The target is UPF0235 protein GOHSU_12_00540, from Actinomycetes.

Target sequence: MAAAPQQIAVTVKPNSKKGPLVQTGPDGALTVYVREPATEGKANKAVGVLLAEHFGVPKSAVVLVGGATSRLKRFRIR

Starting antibody Fv: VH: QVQLQQPGAELVKPGASVKLSCKASGYTFTSFFMHWVKQRPGHGLEWIGEIYPASGLANYNEKIQKKATLTADKSSSTAFMQLSSLTSEDSAVYYCARWRNGSGLDVWGAGTTVTVSS VL: DILLTQSPAILSVSPGERVSFSCRASQSIEEYLHWYQQRTNGSPRLLIKYASTLESGIPSRFSGSGSGTDFTLSINSVESEDIANYYCQQDFSLPFTFGSGTKLEIK

Modelled complex:
Amino acid sequence: MAAAPQQIAVTVKPNSKKGPLVQTGPDGALTVYVREPATEGKANKAVGVLLAEHFGVPKSAVVLVGGATSRLKRFRIR
Amino acid sequence: QVQLQQPGAELVKPGASVKLSCKASGYTFTSFFMHWVKQRPGHGLEWIGEIYPASGLANYNEKIQKKATLTADKSSSTAFMQLSSLTSEDSAVYYCARWRNGSGLDVWGAGTTVTVSS
Amino acid sequence: DILLTQSPAILSVSPGERVSFSCRASQSIEEYLHWYQQRTNGSPRLLIKYASTLESGIPSRFSGSGSGTDFTLSINSVESEDIANYYCQQDFSLPFTFGSGTKLEIK
């Protein structure tokens, strides 16, 4: 499991047949694919769960801190 | 040496648009957020938004009338902010600044002074 | 939005004196508070990151303290080059916000 950063920005692809998937790019950037729709809250919750699994932390440790309506989402990890 | 280069001044007419540039050097442009900050005399510092150059995706300050469109050109290591439908309230100094996790806004450009005048 | 309230608006001190700048957040921002210096005709310069960590290259006379809602920037012996405006800023959540600033004057 990768070490959890204090904050992370991710690109989110909702409504994706690839999901659930966390893809790490060449520079360490994360793209997160979820099957859930882009409607507010559903994709965000799914992304949070997937990031918690990816970093090996409790779901409550992953908090959305920006980009609620954007594909560029910022999370704090405690 | 990490640097963000901005043109010093832009003079524009009301209702027009302007595209401000911020050329990064001395670091991997695509690995860090670029932020934009507005400073009007008497109004302090106001956060406009951020862009992640690797993805080209941006977040904006939702509490402000959206005036800005943020883009990035990876090949030239340059971030851009286009300001549209300019009024006198848009006359300000506009800074670009690099944000780094663990360090905040650690490198700032010198700012571009935009003057909106007929 | 997280409001940052800086006080006082102006500090006037003599060279060599200790000075403290106050920043209060409208809600807890933990340690996600940064301090910047802006000299006349200059751009902001990061001084203190995450409430208390001195940025590389910043003189050791600068220090920061606090967490949660109450934060303090201090200069333990003010020098003439410290004439500037000082701003606090939070990156706890979007949108990022700045305090209104405190101007330091040397008399």
């Amino acid at each position: 499991m990768a070490a959890a950063p204090q904050q992370i920005a991710v690109t989110v692809k909702p409504n994706s047949k690839k999901g659930p998937l966390v893809q790490t790019g060449p520079d360490g950037a994360l793209t997160v694919y979820v099957r859930e729709p882009a409607t507010e809250g559903k994709a965000n919750k799914a992304v949070g769960v997937l990031l918690a699994e990816h970093f090996g932390v409790p779901k409550s440790a992953v908090v959305l801190v920006g980009g609620a309506t954007s594909r560029l989402k910022r999370f704090r990890i405690r | 040496q990490v640097q963000l280069q901005q043109p010093g001044a832009e003079l524009v007419k009301p209702g027009a648009s302007v595209k401000l540039s911020c050329k990064a050097s001395g670091y991997t442009f695509t690995s860090f957020f670029m932020h934009w900050v507005k400073q009007r005399p008497g109004h302090g510092l106001e956060w406009i938004g951020e862009i992640y150059p690797a993805s080209g995706l941006a977040n904006y300050n939702e509490k402000i009338q959206k005036k800005a469109t943020l883009t990035a050109d990876k090949s030239s290591s340059t971030a851009f902010m286009q300001l549209s439908s300019l009024t006198s309230e848009d006359s300000a100094v506009y800074y670009c600044a690099r944000w780094r996790n663990g360090s905040g806004l650690d490198v700032w450009g010198a700012g571009t002074t935009v003057t909106v005048s007929s | 939005d997280i409001l940052l309230t800086q006080s006082p608006a102006i500090l006037s001190v003599s060279p060599g004196e200790r000075v403290s700048f106050s920043c209060r957040a409208s809600q807890s921002i933990e340690e996600y508070l940064h301090w910047y210096q802006q000299r006349t005709n200059g751009s902001p310069r990061l001084l203190i990151k995450y409430a208390s960590t001195l940025e590389s290259g910043i003189p050791s006379r600068f220090s920061g303290s606090g967490s949660g809602t109450d934060f303090t920037l201090s200069i333990n012996s003010v020098e003439s080059e410290d004439i500037a405006n000082y701003y606090c800023q939070q990156d706890f959540s979007l949108p990022f916000t700045f305090g209104s600033g405190t101007k330091l004057e040397i008399k």

Every structure and binding effect described here is a computational prediction, not a measurement.

Round 1 mutates L:phenylalanine 92 to aspartate (H: and L: mark the heavy and light chains, each numbered sequentially; target residues have no prefix). The phenylalanine lies against Arg76 and hydrogen-bonds to it through its backbone. The variant is predicted to bind more loosely than the starting design, which serves as the reference until something beats it. Aspartate forms a salt bridge with Arg76, but that apparently fails to repay the lost packing and backbone bond.

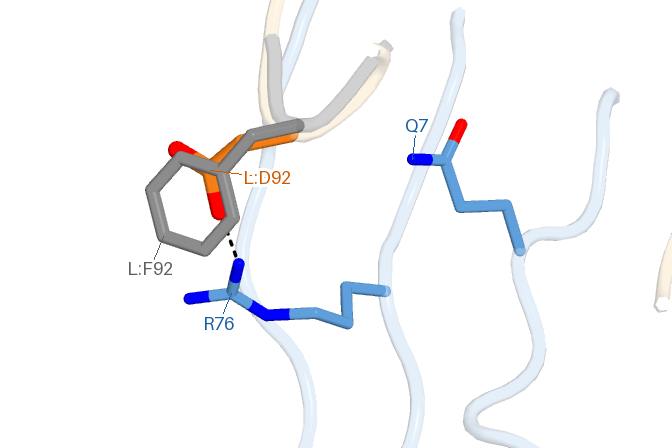
L:phenylalanine 92 to aspartate beside Gln7 and Arg76, with the old side chain gray, the new one orange and target residues blue. Only one of the repeated predictions is pictured each time, with dashes for its possible hydrogen bonds; some don't hold up in repeat predictions, and the text doesn't count them.

Round 2 changes H:glutamate 50 to tryptophan, replacing a salt-bridge partner of Arg74. By the model's reckoning, this is a much weaker binder. No reliable pose emerges, so it is only a guess that the large ring cannot fit.

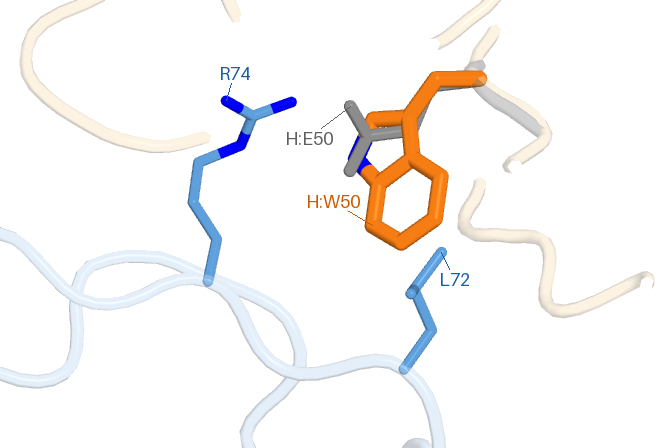
H:glutamate 50 to tryptophan, laid onto the earlier pose near Leu72 and Arg74.

Round 3 tries L:leucine 94 to proline. The leucine touches Gly66 and shares a backbone-to-backbone hydrogen bond with Val65. The mutation is computed to reduce affinity. Proline touches both residues but has no amide hydrogen to donate, and the loss of that bond is the likely cost.

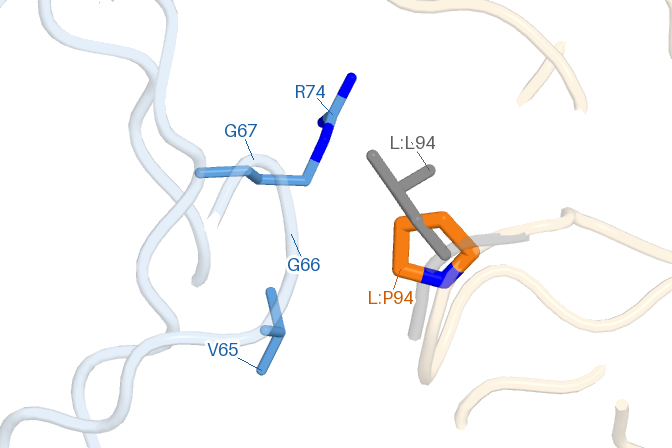
L:leucine 94 to proline, with Val65, Gly66 and Arg74.

Round 4 combines H:alanine 54 to lysine, H:leucine 57 to glutamate, H:asparagine 101 to tyrosine and L:leucine 94 to tryptophan. Beforehand, H:Ala54 grazes Asp27, H:Leu57 rests on Thr11, Arg71 and Leu72, H:Asn101 bonds to the Gln7 backbone, and L:Leu94 holds Val65 and Gly66. Predicted binding is far looser. The model cannot place this variant with confidence, and no single mutation can be blamed.

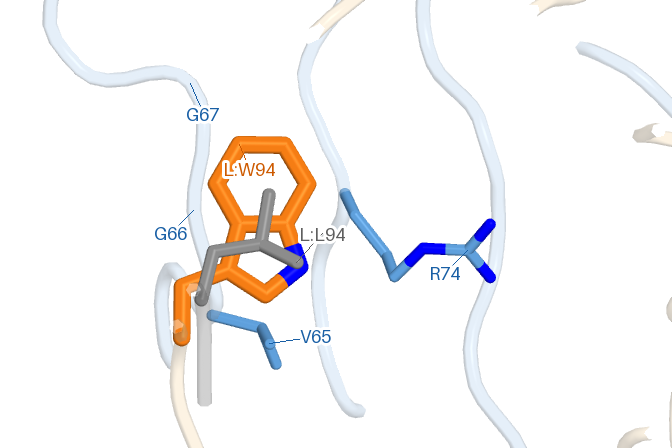
L:leucine 94 to tryptophan, with Val65, Gly66 and Arg74.

Round 5 combines H:phenylalanine 33 to isoleucine, H:serine 55 to proline, L:glutamate 31 to serine and L:leucine 94 to asparagine. H:Phe33 contacts Ala9 and Arg74, H:Ser55 brushes Thr11, L:Glu31 has no stable partner, and L:Leu94 holds Val65 and Gly66. The model rates this a much stronger binder, and all four mutations carry forward as the new reference.

L:Asn94 keeps leucine's contacts and adds a hydrogen bond to Arg74, which also gains one from the L:Asp91 backbone while losing its salt bridge with H:Glu50. H:Ile33 touches only Ala9, and the other two new residues make little or no contact. The light chain's polar grip on Arg74 plausibly helps, though this round alone cannot assign credit.

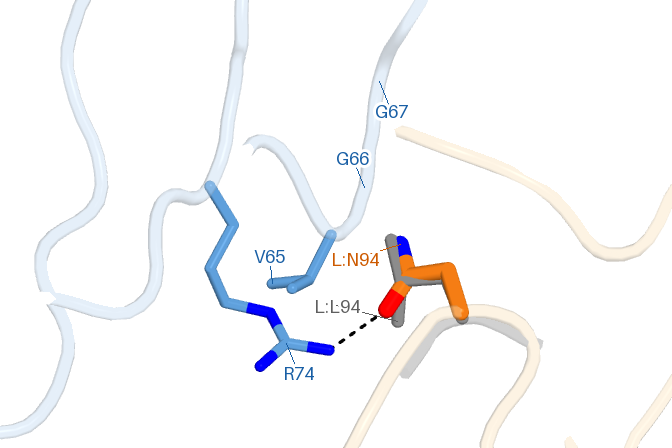
L:leucine 94 to asparagine, with Val65, Gly66 and Arg74.

Round 6 mutates L:glutamate 30 to tyrosine, at a CDR-L1 position that pairs with Arg78. Computed affinity falls below the reference. Tyrosine finds no lasting contact, which suggests that the salt bridge is worth having.

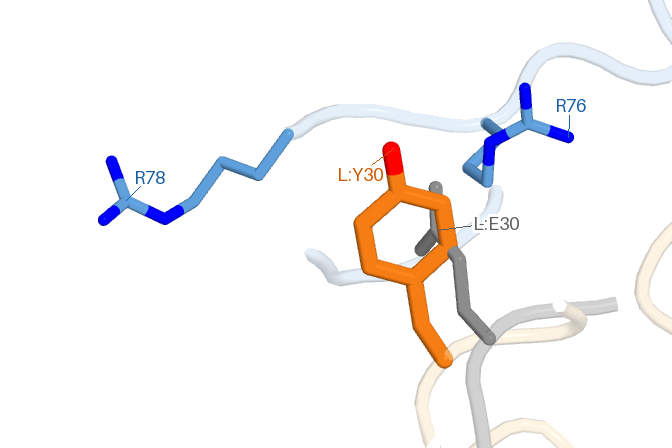
L:glutamate 30 to tyrosine, with Arg76 and Arg78.

Round 7 brings H:proline 55 to histidine, H:leucine 57 to alanine, L:serine 93 to isoleucine and L:asparagine 94 to serine. H:Pro55 skims Thr11, H:Leu57 covers Thr11, Arg71 and Leu72, L:Ser93 grazes Val65 and Arg74, and L:Asn94 engages Val65, Gly66 and Arg74. The prediction is looser binding.

Histidine reaches Thr11 and bonds to Thr31, and isoleucine settles against Val65. However, alanine gives up Thr11, and serine keeps only the Val65 backbone bond. The losses seem to outweigh the additions.

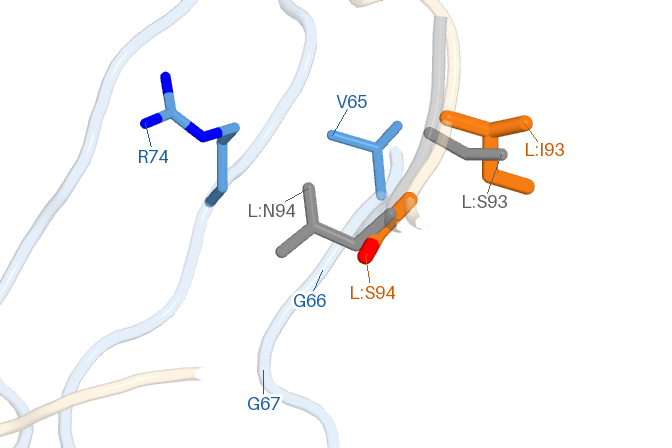
L:asparagine 94 to serine and L:serine 93 to isoleucine, with Val65, Gly66 and Arg74.

Round 8 takes L:asparagine 94 to serine alone, again replacing the residue that links Val65, Gly66 and Arg74. The model sees a weaker binder than the reference. The Val65 backbone bond survives, but the Gly66 packing and Arg74 hydrogen bond go. Serine is probably too short to do the amide's job.

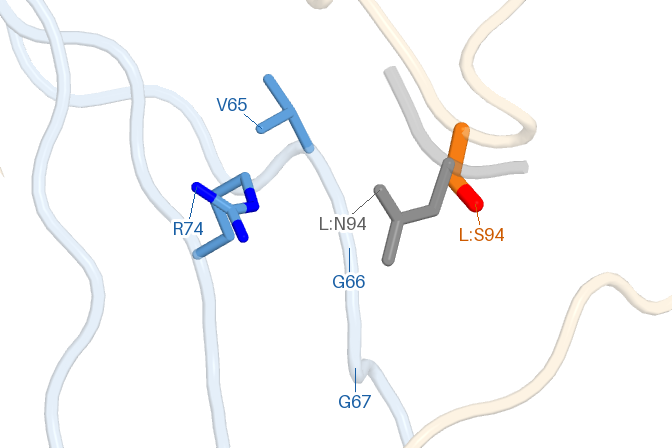
L:asparagine 94 to serine, with Val65, Gly66 and Arg74.

Round 9 changes H:tyrosine 52 to arginine in CDR-H2, where the ring sits against Ala9, Ala29 and Leu72. This is predicted to lower affinity. Arginine keeps Leu72 and bonds to the Ala9 backbone, but loses the packing on both alanines. This nonpolar patch likely suits a ring better than a flexible, charged chain.

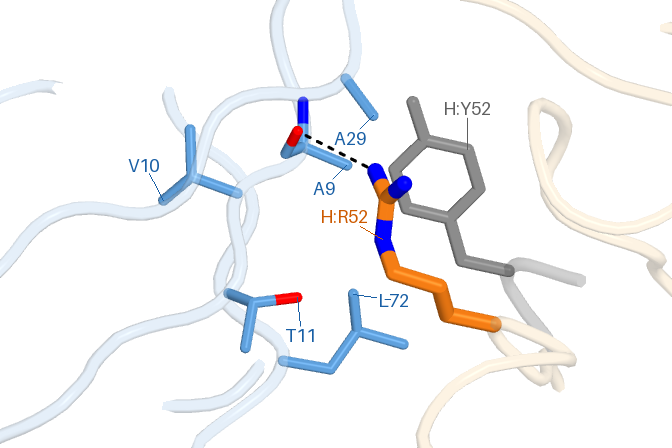
H:tyrosine 52 to arginine, with Ala9, Ala29 and Leu72.

Round 10 combines H:phenylalanine 29 to serine, H:phenylalanine 32 to tyrosine, H:aspartate 106 to asparagine and L:asparagine 94 to leucine. Of the old residues, only L:Asn94 has steady contacts, with Val65, Gly66 and Arg74. Binding is expected to be looser.

H:Tyr32 picks up Asp27, while leucine lies against Gly66 and Arg74 with neither of asparagine's hydrogen bonds. That fits a preference for asparagine, although the heavy-chain mutations may contribute.

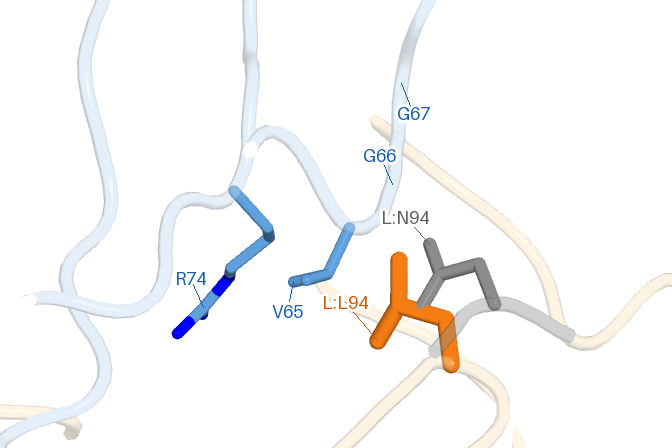
L:asparagine 94 to leucine, with Val65, Gly66 and Arg74.

Round 11 tries H:threonine 30 to histidine, H:asparagine 101 to phenylalanine, L:glutamate 30 to glutamine and L:tyrosine 32 to leucine. H:Thr30 grazes Asp27, H:Asn101 bonds to the Gln7 backbone, L:Glu30 pairs with Arg78, and L:Tyr32 lies on Gln7 and Arg76. By the model's estimate, the variant is far weaker.

Histidine has no steady contact, phenylalanine shifts to Pro5 and Ile8, glutamine bonds to Arg76, and leucine touches Gln6 and Arg76. Losing both the Gln7 bond and the Arg78 salt bridge may explain part of the drop.

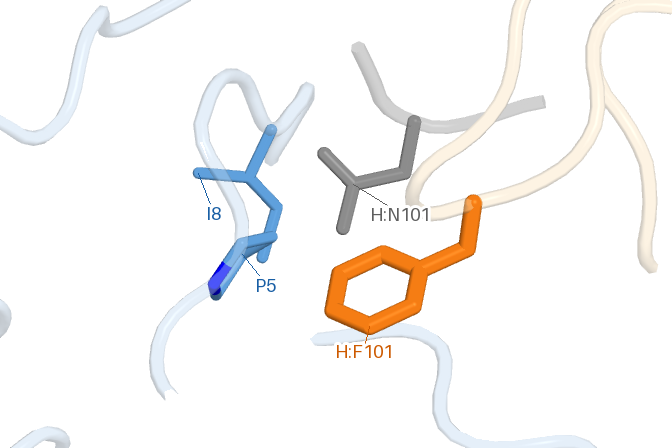
H:asparagine 101 to phenylalanine near Pro5 and Ile8, with the old binder laid onto the new pose.

Round 12 mutates L:tyrosine 32 to asparagine, replacing the ring against Gln7 and Arg76. The change is computed to be roughly neutral for affinity, and the reference stays. Asparagine only brushes Gln7, so the ring's packing appears dispensable.

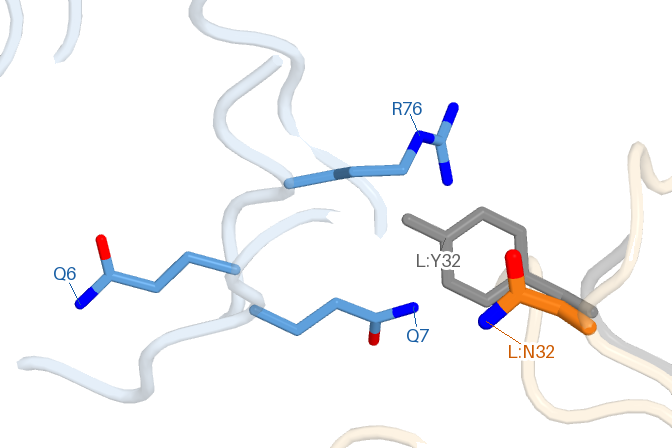
L:tyrosine 32 to asparagine, with Gln6, Gln7 and Arg76.

Round 13 mutates L:tyrosine 32 to leucine, starting from the same Gln7 and Arg76 contacts. Predicted binding is far looser. Leucine keeps Arg76 but loses Gln7, and L:Glu30 gains a salt bridge to Arg76. Since asparagine gets by with less contact, the contacts do not explain this. Perhaps a branched aliphatic group sits poorly among these polar neighbors.

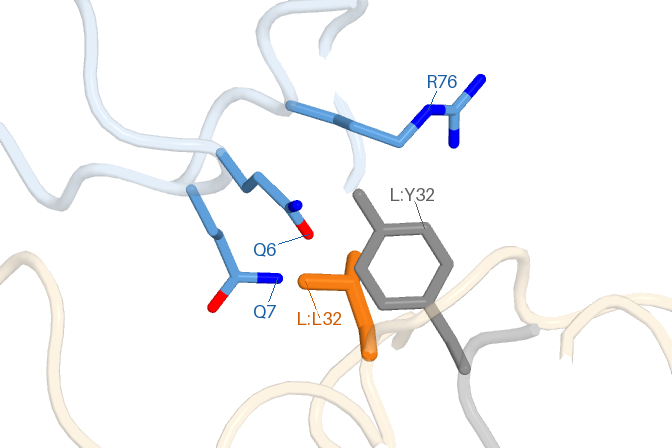
L:tyrosine 32 to leucine, with Gln6, Gln7 and Arg76.

Round 14 combines H:tyrosine 52 to glutamine, H:leucine 57 to alanine, H:tryptophan 99 to phenylalanine and L:tyrosine 32 to phenylalanine. H:Tyr52 covers Ala9, Ala29 and Leu72, H:Leu57 covers Thr11, Arg71 and Leu72, H:Trp99 meets Gln7 and Arg74, and L:Tyr32 meets Gln7 and Arg76. The model finds this about as good a binder as the reference, which is retained.

Glutamine and alanine keep only Leu72, H:Phe99 preserves tryptophan's partners, and L:Phe32 touches Pro5, Gln6 and Arg76. New contacts elsewhere, including a bond from H:His35 to Arg74, may offset the losses.

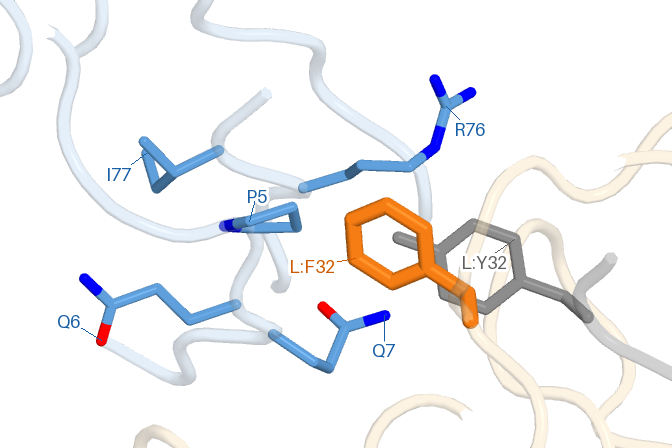
L:tyrosine 32 to phenylalanine, with Pro5, Gln6, Gln7 and Arg76.

Round 15 brings H:threonine 30 to isoleucine, H:alanine 54 to valine, H:tryptophan 99 to phenylalanine and H:asparagine 101 to threonine. The first two old residues skim Asp27, with H:Ala54 also near Ala29. In CDR-H3, H:Trp99 meets Gln7 and Arg74, and H:Asn101 bonds to the Gln7 backbone. Computed affinity drops sharply.

Isoleucine and valine find no stable partners, phenylalanine hardly reaches Gln7, and threonine moves to Pro5. Because H:Phe99 is tolerated in round 14, suspicion falls on the loss of H:Asn101 or on the combination.

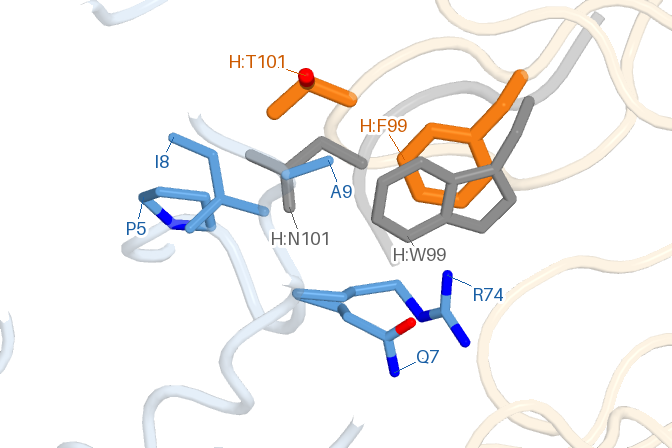
H:asparagine 101 to threonine and H:tryptophan 99 to phenylalanine near Pro5, Gln7 and Arg74, with the old binder laid onto the new pose.

Round 16 changes H:serine 31 to aspartate in CDR-H1, where serine lightly touches Asp27. The variant is predicted to bind more tightly and becomes the reference. Aspartate rests against Pro26, H:Phe32 meets Asp27, and the H:Asn101 backbone bonds to Asp27, while some packing on Ala9, Thr11 and Leu72 is lost. Charge would hardly favor an acid near Asp27, so the benefit probably comes from how the loops settle.

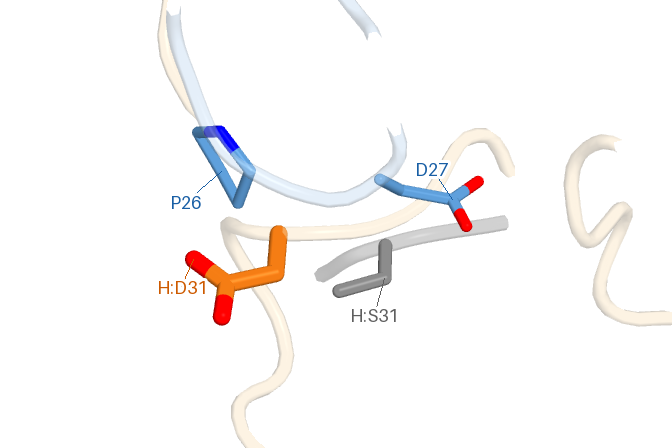
H:serine 31 to aspartate, with Pro26 and Asp27.

The best design overall carries the four mutations of round 5 plus that of round 16, and is predicted to bind far better than the start, with a confidently modelled interface.

Its sequence: VH: QVQLQQPGAELVKPGASVKLSCKASGYTFTDFIMHWVKQRPGHGLEWIGEIYPAPGLANYNEKIQKKATLTADKSSSTAFMQLSSLTSEDSAVYYCARWRNGSGLDVWGAGTTVTVSS VL: DILLTQSPAILSVSPGERVSFSCRASQSIESYLHWYQQRTNGSPRLLIKYASTLESGIPSRFSGSGSGTDFTLSINSVESEDIANYYCQQDFSNPFTFGSGTKLEIK

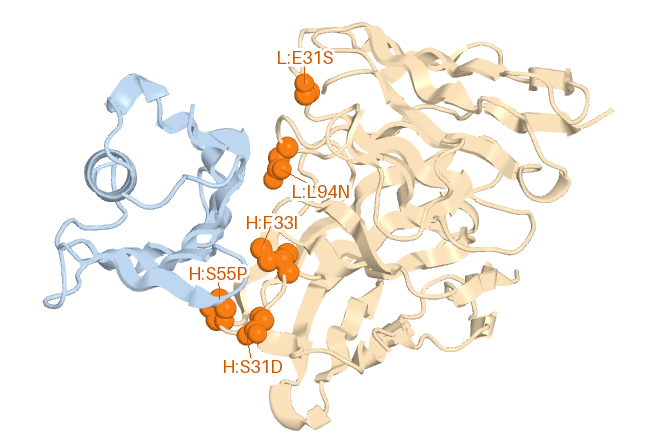
The whole final complex, with the target pale blue, the binder pale orange and side chains that differ from the start as orange spheres.

For this target, the predictions favor a light chain that engages the arginines in different ways. The best-supported choice is asparagine at L:94, which bonds to both the Val65 backbone and Arg74. Phenylalanine at L:92 lies against Arg76, and glutamate at L:30 pairs with Arg78. On the heavy chain, they favor tyrosine at H:52 over Ala29 and Leu72, and aspartate at H:31 beside Pro26. Asparagine at H:101, linking Gln7 and Asp27, also looks worth keeping, though it is never changed alone.

The predictions argue against proline or serine at L:94, tryptophan at H:50, arginine at H:52 and leucine at L:32, where tyrosine or asparagine serves. They also discourage swapping the L:92 ring for aspartate, even though it faces an arginine.